Design review of an antibody Fv against an archaeal winged helix-turn-helix protein

The site on this archaeal winged helix-turn-helix protein posed a mixed chemical problem. Aromatic rings lay among lysines, arginines and exposed backbone, so a binder had to cover greasy surface while leaving polar groups with partners or access to water. Every structure described here, and every gain, loss or tie, was estimated by computer rather than measured.

Target sequence: MHDYSDEELKAHMLYKLARKNRWGGKHTELINVRSALPKEQRHHAERLAKELADAGFLTWLKKTGQIHVSLQSGRRQEIVGFVEKYLGKQYW

Starting Fv: VH: QVQLQQSGSEMARPGASVKLPCKASGDGFYKSIFHWVKQRHGHGPEWIGNIYIFNEEANYAEKFKNKVTLTVDRSSRTVYMHLSRLTSEDSAVYYCTRKFFTDPRTYWGQGTSLTVSS VL: DILMTQTPLSLPVSLGDQASISCRSSQNVLNFIGRNMLEWYLQRPGQSPKLLIYKGSNRTSGVPDRFSGSGSGTDFTLKISRVEAEDLGIYYCFQDLEIPYTFGGGTKLEIK

Predicted complex (target, then binder):
Amino acid sequence: MHDYSDEELKAHMLYKLARKNRWGGKHTELINVRSALPKEQRHHAERLAKELADAGFLTWLKKTGQIHVSLQSGRRQEIVGFVEKYLGKQYW
Amino acid sequence: QVQLQQSGSEMARPGASVKLPCKASGDGFYKSIFHWVKQRHGHGPEWIGNIYIFNEEANYAEKFKNKVTLTVDRSSRTVYMHLSRLTSEDSAVYYCTRKFFTDPRTYWGQGTSLTVSS
Amino acid sequence: DILMTQTPLSLPVSLGDQASISCRSSQNVLNFIGRNMLEWYLQRPGQSPKLLIYKGSNRTSGVPDRFSGSGSGTDFTLKISRVEAEDLGIYYCFQDLEIPYTFGGGTKLEIK
Repeated sequence: MHDYSDEELKAHMLYKLARKNRWGGKHTELINVRSALPKEQRHHAERLAKELADAGFLTWLKKTGQIHVSLQSGRRQEIVGFVEKYLGKQYW
Repeated sequence: QVQLQQSGSEMARPGASVKLPCKASGDGFYKSIFHWVKQRHGHGPEWIGNIYIFNEEANYAEKFKNKVTLTVDRSSRTVYMHLSRLTSEDSAVYYCTRKFFTDPRTYWGQGTSLTVSS
Repeated sequence: DILMTQTPLSLPVSLGDQASISCRSSQNVLNFIGRNMLEWYLQRPGQSPKLLIYKGSNRTSGVPDRFSGSGSGTDFTLKISRVEAEDLGIYYCFQDLEIPYTFGGGTKLEIK
């Protein structure tokens, strides 16, 4: 059983959104971000996404009871820096 | 030392299924992305799909979505490619490759030669 | 799908010659941080492909400096400054910007 820190989990969530080109108006449902986490830690996804939104890294859009998120386009360098800090230099 | 062990040869009949192993050694298994590549004799390589070990999420080229399933057994550090409804078009060498999040290293298995014949 | 077009299909050389292989993509392969998602592979007869160049221009560890990759966006070149016998085989370019990832058709480097 491997139990990753909140920071590592957040970094993987940001990585998935970046790799799927989900910036600005290109929203995706939170469930698609939840699957970036290991199965045993997926229950943290909404809390972690909200913390990322509060930190200014994600947009947060509620449509018909579903949460949609995207990466803040103006924070690219900070988002890349966060991912690299916790996951190491990315191979993209 | 990082190595990828694949079976050398597999034989199958049309309509059957096979499960091709790719056993990984060395560190960094949970920081790895495994890709699979098909190469028919006399042709160039063709990307099939990949699997992220961190979350076991798999992605496939559209043409392989209904042919291939990628899975991982974490305890044996083995990635499997499942091929179903085999035809002669599936006869090829299948390579597994391993990439890491943290560095540019790419490792290739020796390939499994699959022969599908009646 | 991004199509990868290599030229020439066959490149006969003498040992010691310079060789140049072109790869053109049907779409720009720069990612959002400005990296070219373009790799070069060599496949020697009977062997697995071997990664030579990643991100358009970076040599992997153990690849001699006679290999150089250049270009950006849609137009890429692999050069070998002095061909040696171990360099013979088929060269492939490969994009990993978007699924499905795709290889070029190959360029066979062979002795005249």

The prefixes H: and L: mark the binder's heavy and light chains, and residues without a prefix belong to the target. Numbering runs sequentially along each chain. Each mutant was built from and compared with the reference, the best design so far, initially the starting Fv.

H:N55V replaced a CDR-H2 asparagine that hydrogen-bonded to the backbone of S35 and A36. The mutant ranked far lower, and no reliable pose emerged. Valine, branched and nonpolar, may have fitted poorly against this backbone.

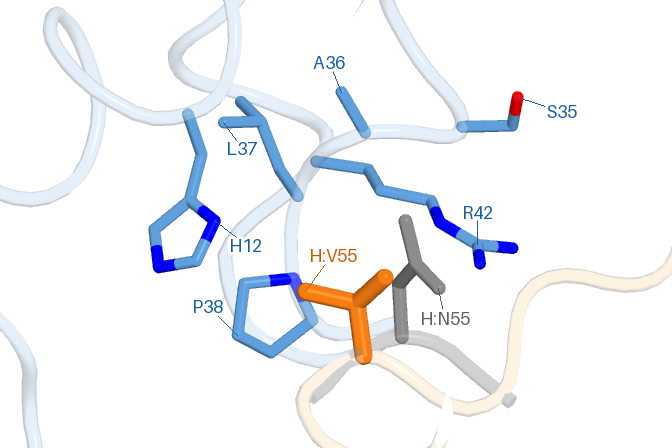
H:N55V near S35, A36 and R42, with the old side chain gray, the new one orange and target residues blue. Throughout, dashed lines are the polar contacts of just the one model drawn; the description keeps to bonds found in a majority of the models.

H:F54L/L:Y101R changed a CDR-H2 ring lying against Y4, H12 and P38, and a CDR-L3 tyrosine hydrogen-bonded to R19. The pair was predicted to diminish binding greatly. Leucine kept the same neighbours, but arginine found no steady partner. A smaller packing surface or positive charge near R19 could have been responsible.

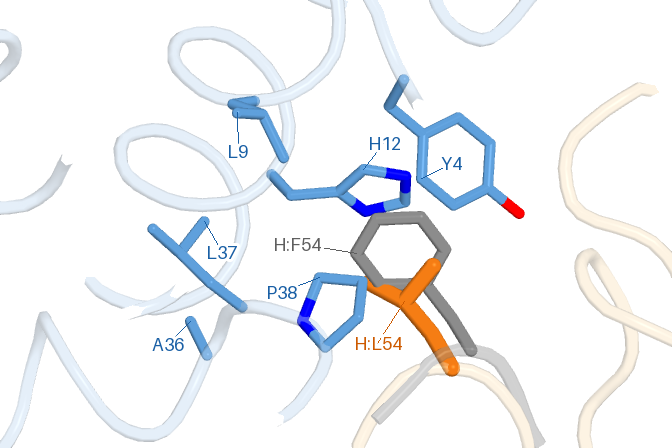
H:F54L among Y4, H12 and P38.

H:Y30S/L:Y54I removed a CDR-H1 tyrosine that grazed Y4 and a framework tyrosine with no lasting target contact. This mutant ranked higher and became the reference. Neither new residue touched the target steadily, although L:D96 gained a salt bridge to R19. The benefit may have been indirect and could not be assigned to either change.

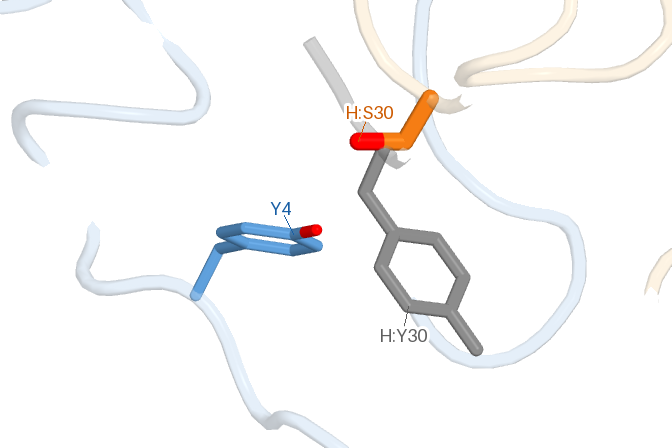
H:Y30S beside Y4.

L:I33Y/L:R35I altered CDR-L1, where isoleucine rested on W92 and arginine brushed Y91 and W92. The result was expected to be a much weaker binder. Tyrosine lay against V80 and Q90 instead, the new isoleucine had no stable contact, and L:K55 lost its bond to the W92 backbone. Disturbed packing around W92 was a plausible cause.

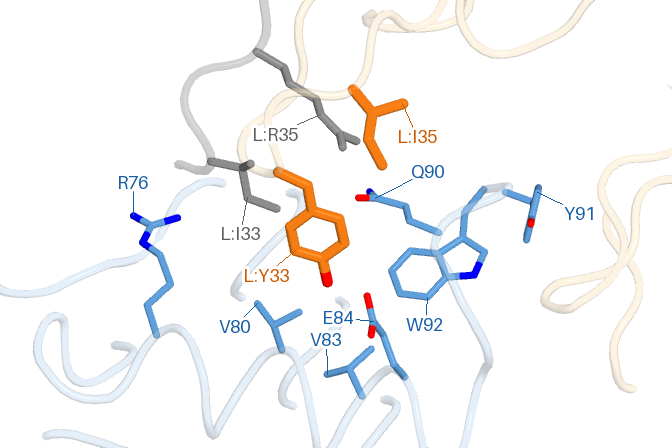
L:I33Y/L:R35I with V80, Q90, Y91 and W92.

H:T102N changed a CDR-H3 threonine that only skimmed the stretch from L87 to Y91. It was predicted to boost binding and was carried forward. Asparagine settled against G88, perhaps because its longer side chain could reach the backbone that glycine left exposed.

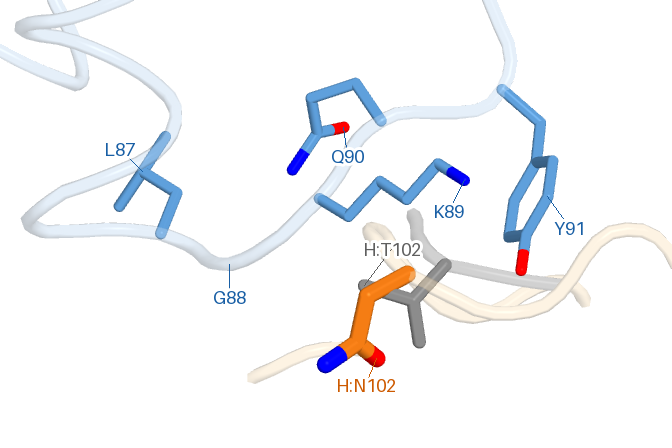
H:T102N along the stretch from L87 to Y91.

H:N55K/L:L97E replaced the asparagine contacting S35, A36, L37 and R42, and a CDR-L3 leucine whose backbone bonded to R19. The mutant was far inferior by the score and could not be placed on the target with confidence. Lysine may have been too long, or repelled by R42, though the glutamate could also have contributed.

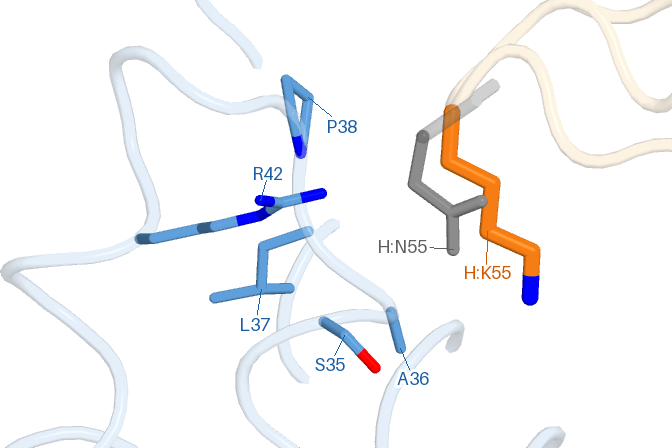
H:N55K near S35, A36, L37 and R42.

H:P104K/L:F32N changed a CDR-H3 proline resting on Y91 and a CDR-L1 phenylalanine nestled among A18, W23, R76, V80 and W92. It ranked lower. Lysine contacted Q90, while asparagine hydrogen-bonded to N21, W23 and the A18 backbone but no longer reached V80 or W92. The new bonds probably did not repay the lost nonpolar packing, though neither change was tested alone.

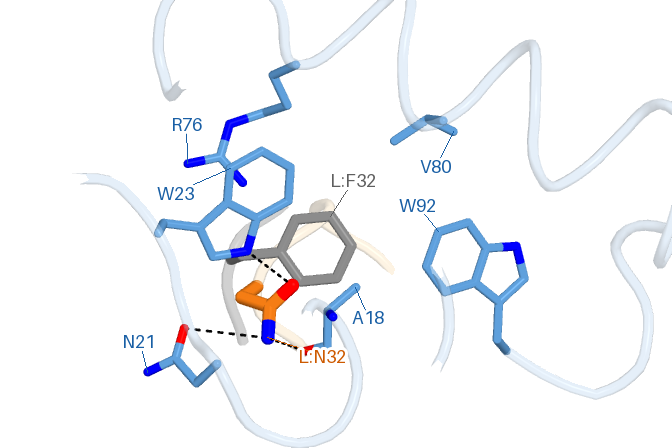
L:F32N among A18, N21, W23, V80 and W92.

H:S30V/L:F32M exchanged a serine at the fringe of Y4 and the same enclosed phenylalanine. This was expected to be a weaker binder. Valine remained peripheral, and methionine kept the backbone bond to R76 but packed only against W23. A flexible chain seemed a poor substitute for a flat ring, although an effect of valine could not be excluded.

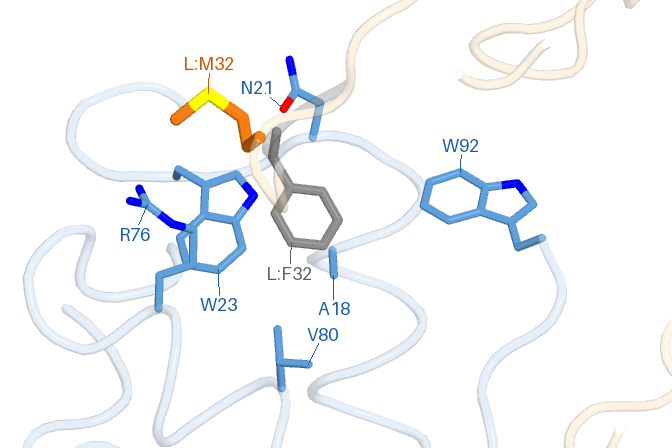
L:F32M with W23, R76, V80 and W92.

H:E57Q neutralized a CDR-H2 glutamate that formed a salt bridge with K16 and a hydrogen bond with S35. Predicted binding diminished sharply. Glutamine lost both interactions and merely leaned on S35. Since the two side chains are nearly the same size, the charge was probably what mattered.

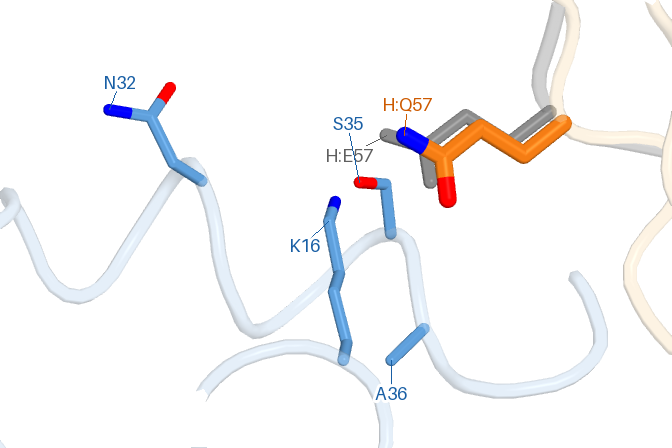
H:E57Q beside K16 and S35.

L:F32Y added a hydroxyl to the ring surrounded by A18, W23, R76, V80 and W92. The mutant was inferior by the score. Tyrosine stopped packing against R76 and V80, and both L:L97 and L:Y101 lost hydrogen bonds to R19. Accommodating the hydroxyl may have shifted the light chain.

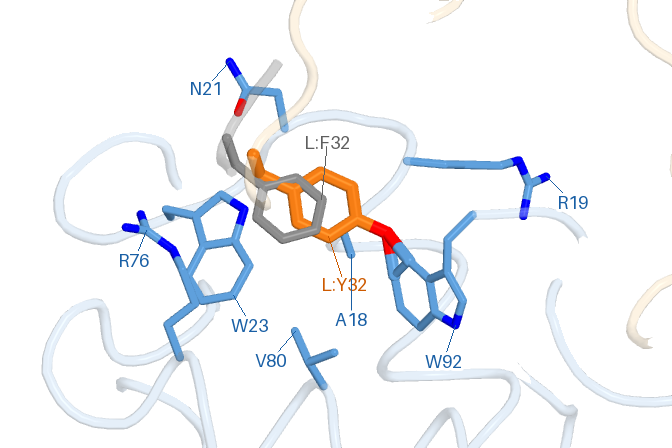
L:F32Y among A18, R19, W23, V80 and W92.

L:K55R/L:Y101S changed a CDR-L2 lysine bonded to the backbone of Y91 and W92, and the tyrosine bonded to R19. It ranked lower. Arginine bonded to the K89 backbone instead, and serine made no steady contact. Losing the tyrosine's reach to R19 was a possible cause, shared with L:Y101R but isolated in neither mutant.

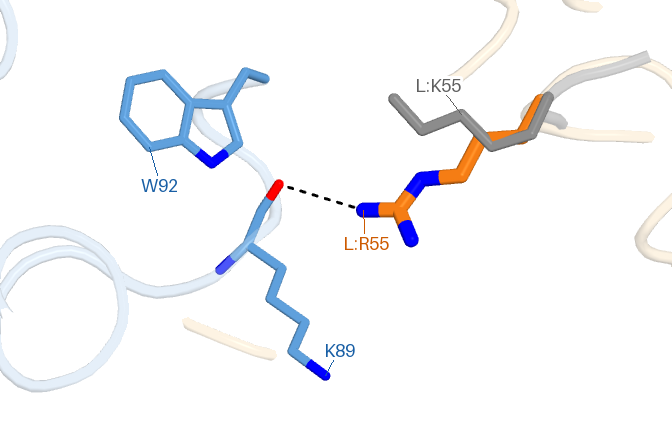
L:K55R near K89 and W92, with the old binder laid onto the new pose.

H:N55S/L:K55V replaced two residues that hydrogen-bonded to target backbone, the asparagine at S35 and A36 and the lysine at Y91 and W92. The mutant was expected to be a stronger binder and became the reference. Those bonds disappeared, but serine kept contact with A36, L37 and R42, while valine grazed Y91. Elsewhere, H:F54 reached L9 and the H:F101 backbone bonded to Q90. A small polar residue may have let CDR-H2 settle where valine and lysine had not, though either change could have supplied the gain.

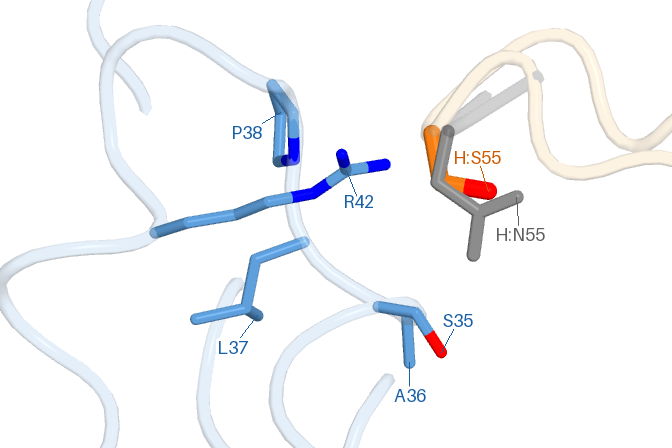
H:N55S beside A36, L37 and R42.

H:F54N removed the ring that now lay against Y4, L9, H12 and P38. The mutant ranked far lower. Asparagine offered a hydrogen bond to Y4 but none of that packing, suggesting that this patch needed nonpolar bulk.

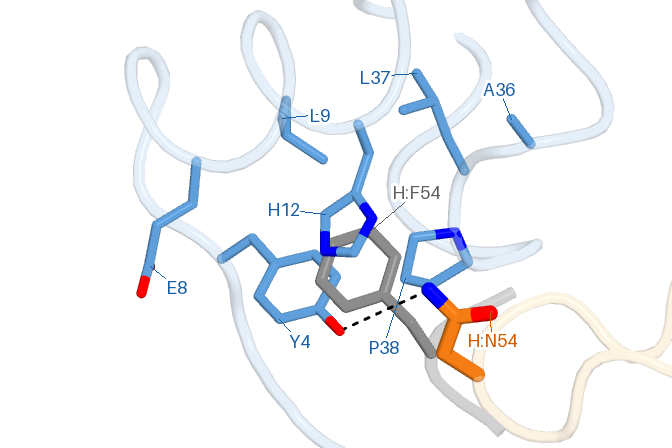
H:F54N among Y4, L9, H12 and P38.

H:F101Y added a hydroxyl to the CDR-H3 ring touching H12, Y15 and L87. Predicted binding was essentially unchanged, and the reference stayed. Tyrosine preserved those contacts and the backbone bond to Q90, so the hydroxyl apparently had room but no useful role.

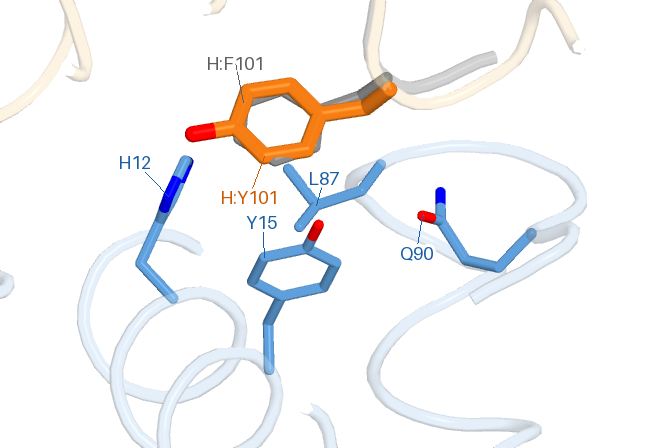
H:F101Y with H12, Y15, L87 and Q90.

H:S30D/L:T60S changed the serine bordering Y4 and a CDR-L2 threonine without a regular target partner. It ranked about level and was not kept. Aspartate gained a hydrogen bond to Y4, while the new serine remained unengaged. A bond at the rim may have done little more than replace one to water.

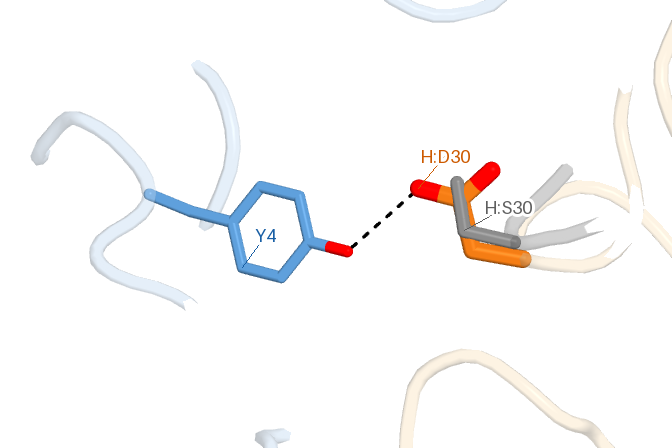
H:S30D beside Y4.

H:F54W enlarged the ring seated among Y4, L9, H12 and P38. The change was predicted to diminish binding. Tryptophan also reached A36 and L37 and hydrogen-bonded to H12, but H:S55 lost L37, H:F101 lost Q90 and H:N102 lost G88. The larger ring probably made its contacts at the expense of the overall fit.

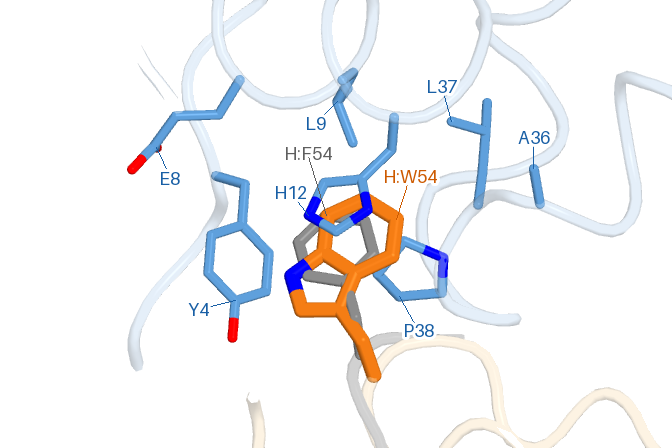
H:F54W among Y4, H12, A36, L37 and P38.

L:I33L swapped the isoleucine lying against R76 and W92 for its isomer. The mutant was comparable by the score and was not adopted. Leucine touched the same residues, suggesting that the position of the branch mattered little.

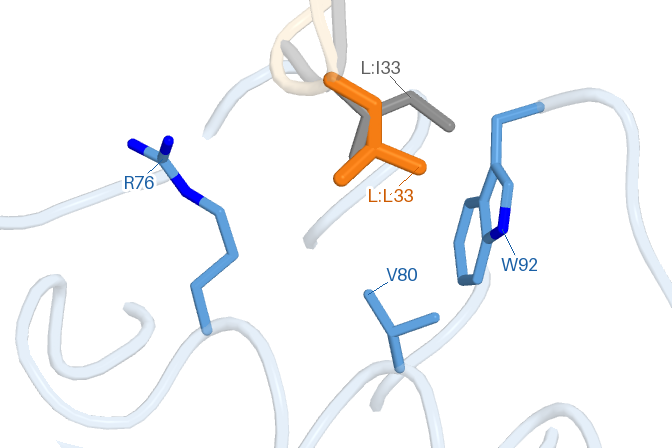
L:I33L near R76, V80 and W92.

H:S30G/L:D96N changed the serine that skimmed Y4 and a CDR-L3 aspartate whose backbone bonded to R19. It ranked about the same, leaving the reference in place. Glycine made no lasting contact, and asparagine kept the bond, presumably because a backbone interaction did not require the charge.

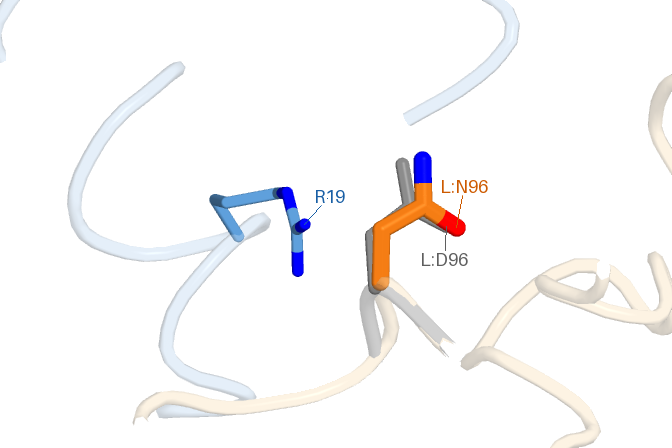
L:D96N beside R19.

The best design overall carried H:Y30S/H:N55S/H:T102N/L:Y54I/L:K55V. It ranked far higher than the starting Fv, and its interface was predicted with confidence.

Final Fv: VH: QVQLQQSGSEMARPGASVKLPCKASGDGFSKSIFHWVKQRHGHGPEWIGNIYIFSEEANYAEKFKNKVTLTVDRSSRTVYMHLSRLTSEDSAVYYCTRKFFNDPRTYWGQGTSLTVSS VL: DILMTQTPLSLPVSLGDQASISCRSSQNVLNFIGRNMLEWYLQRPGQSPKLLIIVGSNRTSGVPDRFSGSGSGTDFTLKISRVEAEDLGIYYCFQDLEIPYTFGGGTKLEIK

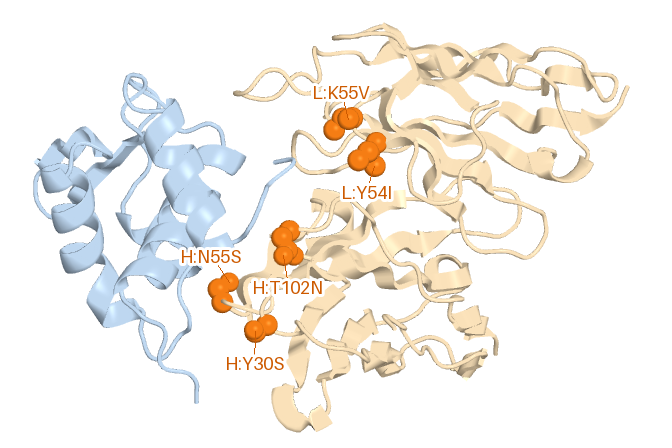
The final complex, with the target pale blue, the binder pale orange and side chains that differ from the start as orange spheres.

The predictions favored an interface built on two phenylalanines and a salt bridge: H:F54 against Y4, L9, H12 and P38, L:F32 among A18, W23, R76, V80 and W92, and H:E57 opposite K16. Around these, they favored a small polar residue at H:55 and asparagine at H:102, while accepting phenylalanine or tyrosine at H:101 and isoleucine or leucine at L:33. Keeping L:Y101 beside R19 also looked prudent, on the evidence of paired changes only. They argued against resizing either anchoring ring or making it more polar, neutralizing H:E57, and placing valine or probably lysine at H:55. Extra hydrogen bonds did not improve predicted binding when they came at the cost of well-fitted packing.